Sequence changes in a nanobody against a Nitrospirota nucleotidyltransferase domain-containing protein

The target was the nucleotidyltransferase domain-containing protein from Nitrospirota bacterium.

Target sequence: MMIEVFSLATIRERFGTGTPRRQFLYERLHAVVTRLYETGKVRHIYLFGSFSTEAPMPNDVDLFVVMAADFRTTGLPDELLAVFIHDTCRIRYNADVFWVTESIGAEHIADALTVFSRDRQFRTQPIVEVIP

Starting nanobody, numbered sequentially rather than by an antibody scheme: QVQLVESGGGLVQSGDSLRLSCTASGRTRFVLPMGWYRQAPGKRRELVADIFYSGKINYADSVKGRFTISRDNTKDTVYLQMNSLKPEDTAVYYCNAWDLRRQPDYWGKGTQVTVSS

Predicted complex (target, then binder):
Amino acid sequence: MMIEVFSLATIRERFGTGTPRRQFLYERLHAVVTRLYETGKVRHIYLFGSFSTEAPMPNDVDLFVVMAADFRTTGLPDELLAVFIHDTCRIRYNADVFWVTESIGAEHIADALTVFSRDRQFRTQPIVEVIP
Amino acid sequence: QVQLVESGGGLVQSGDSLRLSCTASGRTRFVLPMGWYRQAPGKRRELVADIFYSGKINYADSVKGRFTISRDNTKDTVYLQMNSLKPEDTAVYYCNAWDLRRQPDYWGKGTQVTVSS
């Protein structure tokens, strides 16, 4: 599967306009991506789910994040740590962040992308990679 | 948040077959690899077989050609068909599942497989 790479600016243009809901979710996405990059340990950020489709009222932002093999949440400032705690990230950013480190191996990462490429009815849905 | 329920263990004779199953329930949408580990008394727990969501399979060398793992993603169920059982296969067999939302892994309670000579 080919995964297109979009800058945040391209994501705003394609997915983050048109309705107040999408504008709101884009601002949430932007905040989460900024926090992730502040760690200095991001390898890949993948956007999937209804926000990256033509759905008229997406519920939230769905991200799959691959961090460096040596990444640890221990010792992170609370503001950065919040992104990596599922419930806190949902409350603060309206975002579902699923994350792993590279240490799980390329086969596990590819399998996760296969899971995220399907909706609840097992139909194919788009994934894009996000860069700043 | 994920529960694993195993079935199919028992006492059999050398050369017999058994089929194990393990069903994941709860928040299962992001359960990726599922598989089986086993532990004999006094030994370390070892991988028997695992199967990825994509269908990719790994087997321990000691069971290749005798055991077959399969998976039904619509039911979150993994199966282990164990043929040509040997006394060396005697162990508690544990279902394992990995869930992207929550780390570490989930484990079942285990099911005893005993193979008499």
């Amino acid at each position: 599967m080919m995964i297109e790479v979009f800058s945040l600016a391209t994501i705003r243009e394609r997915f983050g306009t048109g309705t107040p809901r999408r504008q709101f979710l884009y601002e949430r996405l932007h905040a989460v991506v900024t926090r992730l990059y502040e760690t200095g340990k991001v390898r890949h950020i993948y956007l999937f789910g209804s926000f990256s489709t033509e759905a008229p009222m997406p519920n939230d932002v769905d991200l799959f994040v691959v961090m460096a093999a040596d990444f640890r949440t221990t010792g992170l400032p609370d503001e950065l740590l919040a992104v990596f705690i599922h419930d806190t990230c949902r409350i603060r950013y309206n975002a579902d962040v699923f994350w792993v480190t590279e240490s799980i191996g390329a086969e596990h990462i590819a399998d996760a992308l296969t899971v995220f490429s399907r909706d609840r009815q097992f139909r194919t849905q788009p994934i894009v990679e996000v860069i700043p | 948040q994920v529960q694993l329920v195993e079935s199919g263990g028992g006492l059999v004779q050398s050369g017999d077959s058994l089929r194990l199953s393990c069903t994941a329930s709860g928040r299962t949408r992001f359960v990726l690899p599922m598989g089986w580990y086993r532990q004999a008394p006094g030994k370390r727990r070892e991988l028997v077989a695992d199967i990825f969501y994509s269908g990719k399979i790994n087997y321990a060398d000691s069971v290749k050609g005798r055991f077959t793992i399969s998976r039904d993603n619509t039911k979150d169920t993994v199966y282990l068909q164990m043929n040509s059982l040997k006394p060396e296969d005697t162990a508690v067999y544990y279902c394992n599942a990995w869930d992207l939302r929550r780390q570490p892994d989930y484990w079942g309670k285990g099911t005893q497989v005993t193979v008499s000579s």

All structures, and every gain, loss or lack of effect described here, were computed rather than measured.

The first round changed R to E at position 29 and F to L at position 30, in the binder's CDR1. This variant was predicted to lose affinity. R29 had lain near the like-charged target R120, while F30 had rested against target F98 and F116. The variant could not be placed reliably on the target, so it was unclear which change did the harm.

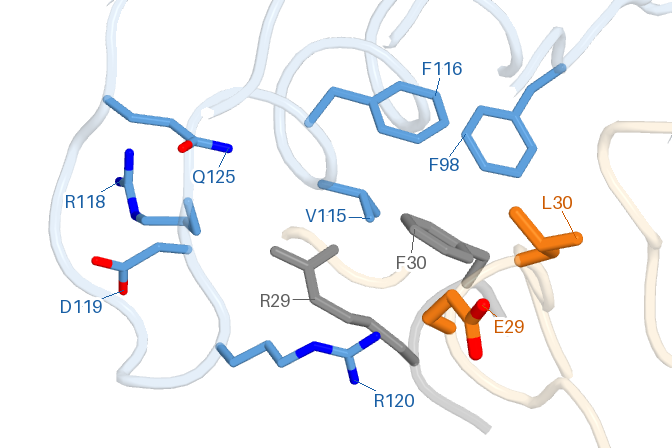
R to E at position 29 and F to L at position 30, with old side chains in gray, new ones in orange and target residues, including F98, F116 and R120, in blue. In every panel, a dashed line is a polar contact in that particular model; a bond that most other predictions lack is treated as absent in the text.

With F to N at position 30 and F to M at position 52, predicted binding came out weaker than for the starting design. Binder F52, in CDR2, had lain against the target's helical residues E107, H108 and D111. No dependable pose emerged. Removing two aromatic rings may have cost packing at both sites, but their effects could not be separated.

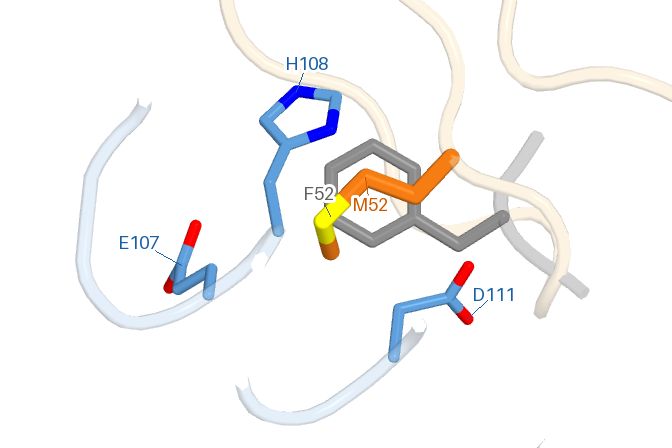
F to M at position 52, beside target E107, H108 and D111.

In round three, L to K at position 100 was computed to reduce affinity. This CDR3 leucine had touched target A112 and F116. The variant's placement was uncertain, but a charged amine probably suited that nonpolar patch poorly.

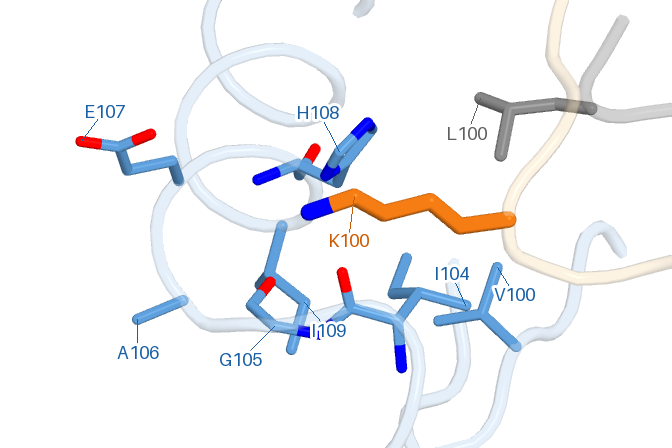
L to K at position 100, overlaid on the earlier pose, with target V100, I104 and H108.

The variant with L to Y at position 32 and Y to D at position 53 lost predicted affinity. Binder L32 had contacted target A112 and V115. Binder Y53 had covered target T114 and V115 and made a backbone hydrogen bond to target D111. Without a reliable pose the cause stayed open, although aspartate would both remove a ring and bring negative charge near D111.

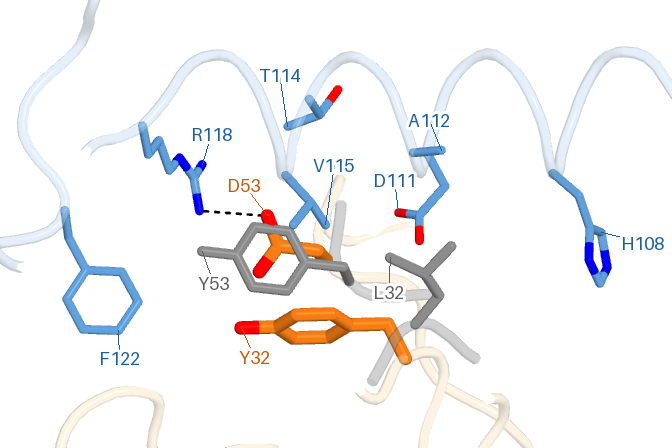
L to Y at position 32 and Y to D at position 53, with target D111, A112, T114 and V115.

With R to K at position 29 and Y to T at position 53, modelled binding was weaker than for the starting design, and the new contacts could not be established. Lysine preserved the positive charge, so the more likely cause was threonine's shorter reach toward target T114 and V115, though neither change was tested alone.

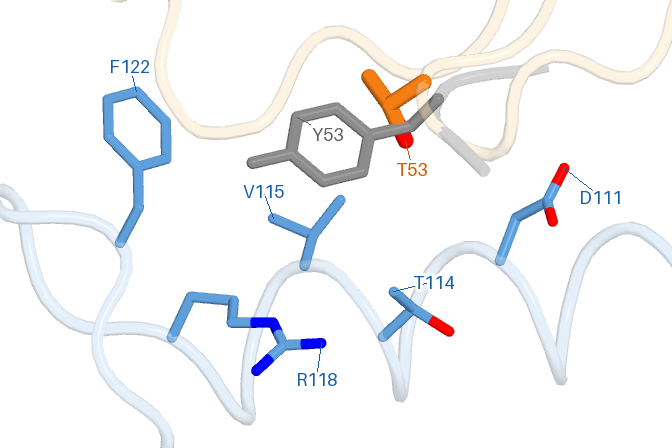
Y to T at position 53, near target T114, V115 and R118.

Round six combined F to Y at position 30 with S to Y at position 54, a pair predicted to reduce affinity. Binder S54 had hydrogen-bonded to target D111 through both backbone and side chain. No trustworthy pose was obtained. A bulky ring may have disrupted that close arrangement, or the added hydroxyl at position 30 may have fitted poorly against target F98 and F116.

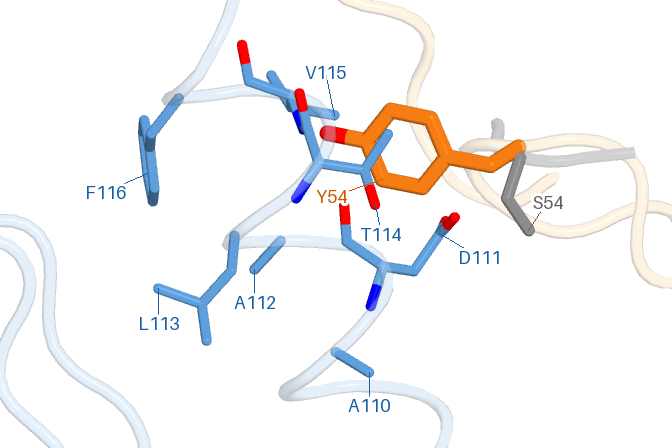
S to Y at position 54, overlaid on the earlier pose, with target D111, T114 and V115.

The variant with F to Y at position 52 and L to I at position 100 gained predicted affinity. Binder Y52 kept the ring's contacts with target E107, H108 and D111 and added a hydrogen bond to E107. Binder I100 still touched target A112 and F116, and also reached F64 and V100 on the target's strands. Both changes were carried forward in what became the best design so far.

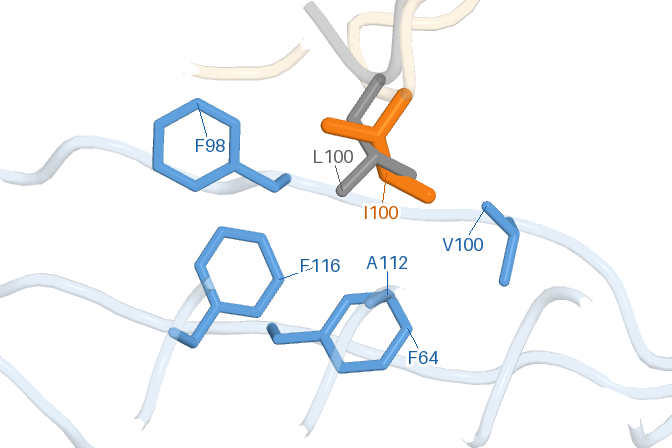
L to I at position 100, among target F64, V100, A112 and F116.

With Y back to F at position 52, computed binding came out weaker than for the best design so far. Phenylalanine touched the same three target residues but made no hydrogen bond to E107. This reversal isolated the tyrosine hydroxyl and suggested that its bond had contributed to the preceding gain. Y52 was retained.

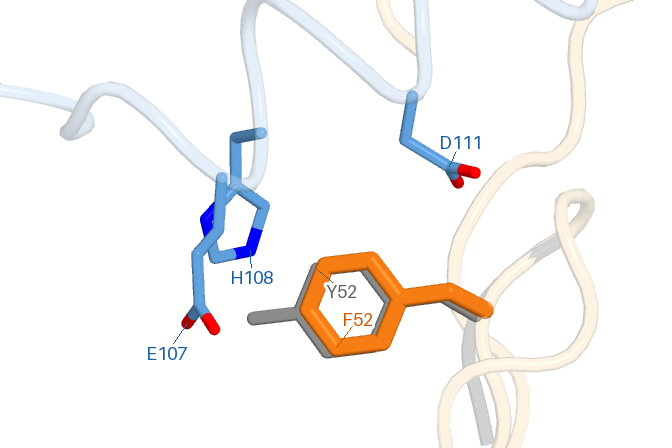
Y to F at position 52, beside target E107, H108 and D111.

In round nine, Y to W at position 53 was predicted to reduce affinity sharply. The tyrosine had lain over target T114 and V115, whereas the tryptophan variant could not be positioned with confidence. Together with the earlier aspartate and threonine variants, this suggested that the site favored tyrosine's particular size and shape.

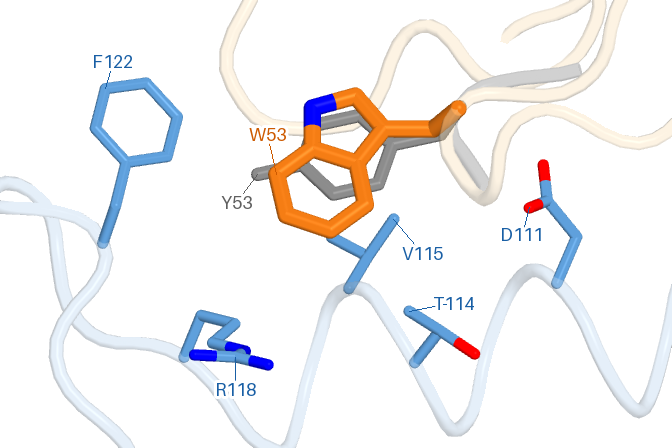
Y to W at position 53, near target T114, V115, R118 and F122.

The variant with P to N at position 33 lost affinity in the prediction. This CDR1 proline had sat against target H108. The new pose was unresolved, so the loss could have reflected either that contact or the backbone restraint that proline provides.

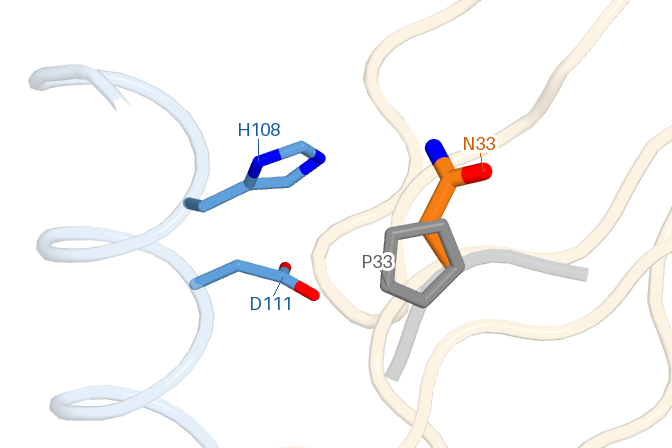
P to N at position 33, with target H108 and D111.

With F to I at position 30 and P to G at position 104, predicted binding came out far stronger than for the best design so far. Binder F30 had by then touched target F98, V115 and F116, and I30 kept only F98 and F116. Neither residue at binder position 104, in CDR3, made a lasting contact. Elsewhere in that loop, however, I100 reached target F98, R101 reached target H86, and Q103 reached target W99. Glycine may have freed the loop to settle against the target, although the credit could not be assigned to either change alone. Both were kept.

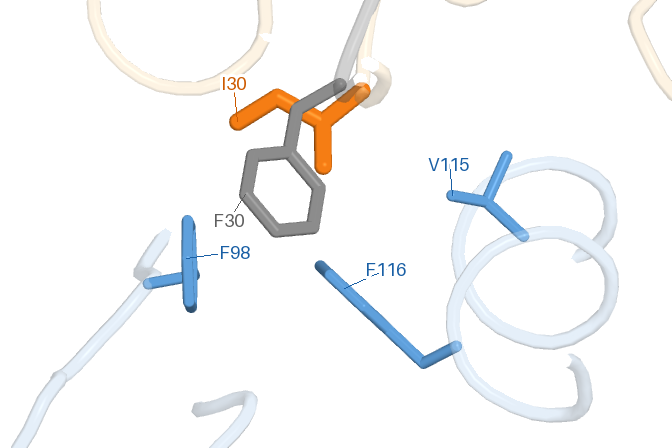
F to I at position 30, against target F98, V115 and F116.

Round twelve paired P to T at position 33 with W to T at position 98, and the pair greatly reduced computed affinity. Binder T33 hydrogen-bonded to target H108 where proline had packed. Binder W98 had leaned on target I104 and H108, but T98 made no persistent contact, and binder I100 lost its hold on target F98. The new hydrogen bond apparently did not make up for the lost packing.

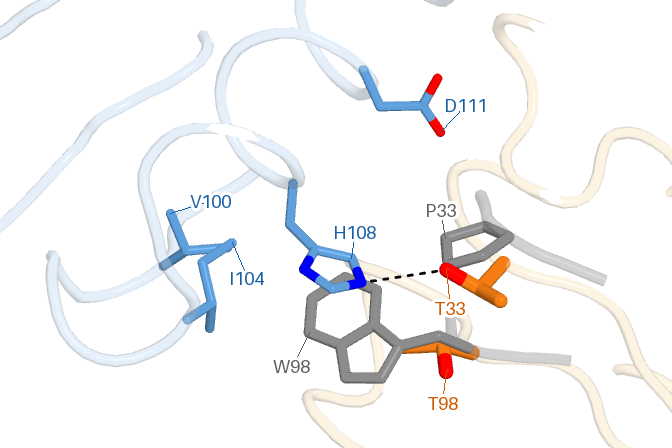
P to T at position 33 and W to T at position 98, with target V100, I104 and H108.

The variant with R to N at position 29 roughly kept its predicted affinity. In the best design so far, binder R29 had hydrogen-bonded to the backbone of target D119, whereas asparagine made no stable contact. That bond therefore seemed to contribute little. The change was not adopted.

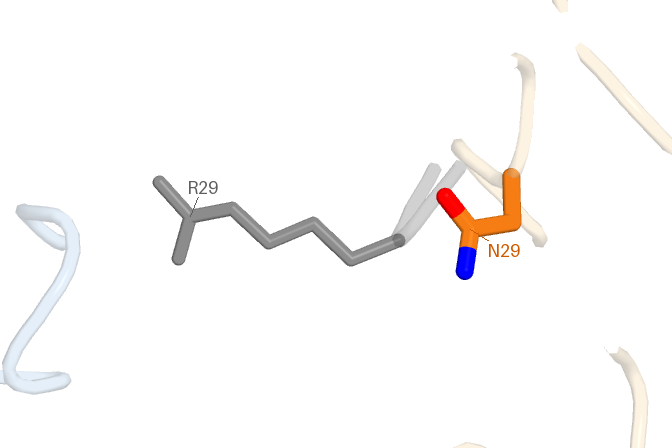
R to N at position 29, with the old binder overlaid on the new pose and no target residue near enough to be drawn.

With L to R at position 32, modelled binding came out stronger than for the best design so far. Leucine had contacted target D111, A112 and V115, while arginine lay against target I104 and hydrogen-bonded to target H108. The pose also shifted. Binder R29 took over target F98 and F116 from binder I30, binder V31 met target A112, and binder W98 left target I104. Arginine's long aliphatic stem and polar tip plausibly suited this mixed surface, though the gain may also have come from the rearrangement. R32 was carried forward.

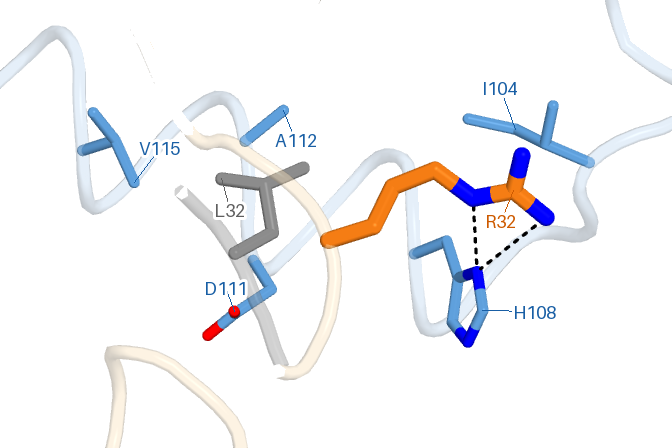
L to R at position 32, with target I104, H108, D111 and A112.

In round fifteen, I back to L at position 100 was predicted to reduce affinity greatly. Isoleucine had contacted target F64, F98, W99 and V100. Leucine kept the first two but exchanged W99 and V100 for target F116. Binder V31 also lost target F116 and binder R32 lost target I104, although binder R101 gained a hydrogen bond to target H86. Because the two side chains are isomers, the result pointed to shape, with branching near the backbone apparently fitting the target's strands better. I100 was retained.

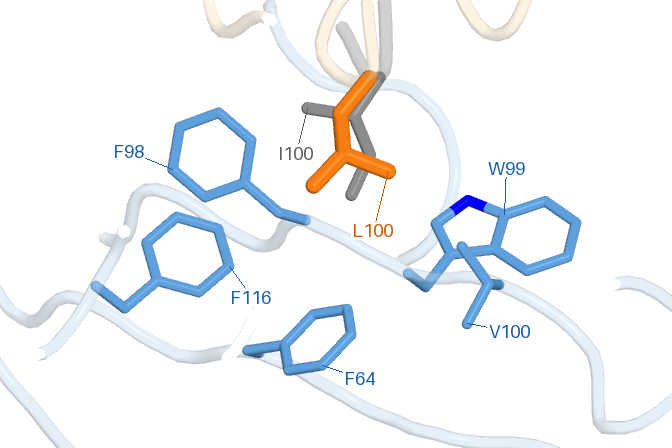
I to L at position 100, among target F64, F98, W99, V100 and F116.

The best design overall came from round fourteen and was predicted to bind far more strongly than the starting nanobody, with a confidently modelled interface. It carried F to I at position 30, L to R at position 32, F to Y at position 52, L to I at position 100 and P to G at position 104.

Final sequence: QVQLVESGGGLVQSGDSLRLSCTASGRTRIVRPMGWYRQAPGKRRELVADIYYSGKINYADSVKGRFTISRDNTKDTVYLQMNSLKPEDTAVYYCNAWDIRRQGDYWGKGTQVTVSS

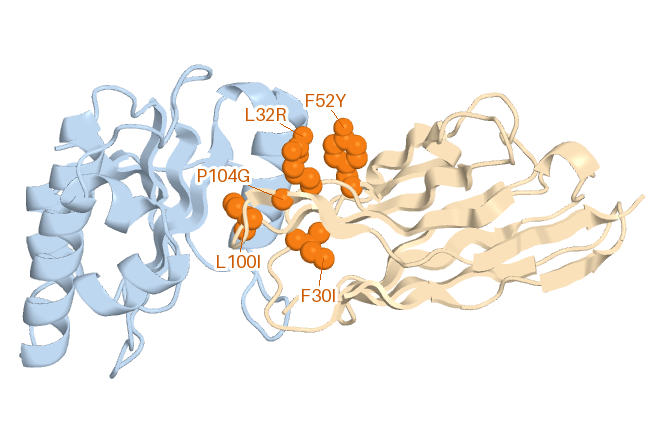
The whole final complex, with the target in pale blue, the binder in pale orange and side chains that differ from the start as orange spheres.

The predictions favored a binder that engaged both the target's nonpolar strands and its more polar helical surface. Against target F64, F98, W99 and V100, they favored isoleucine at binder position 100, supported by binder W98, R101 and Q103. Isoleucine at binder position 30 and glycine at 104 were favored as a pair, although neither touched the target steadily in the final model, where binder R29 and V31 covered target F116.

Along the helical surface, the predictions favored side chains that could both pack and hydrogen-bond: arginine at binder position 32 for target I104 and H108, and tyrosine at 52 for target E107 and H108. The best design also kept binder P33 against target H108, Y53 over target T114 and V115, the small S54 bonded to target D111, and K56 in a salt bridge with target E107, though K56 was never varied.

The predictions argued against lysine or leucine at binder position 100, phenylalanine at 52, tryptophan at 53 and asparagine at 33. With less certainty, because those changes came in pairs, they also argued against small polar residues at binder positions 53 and 98 and a bulky ring at 54.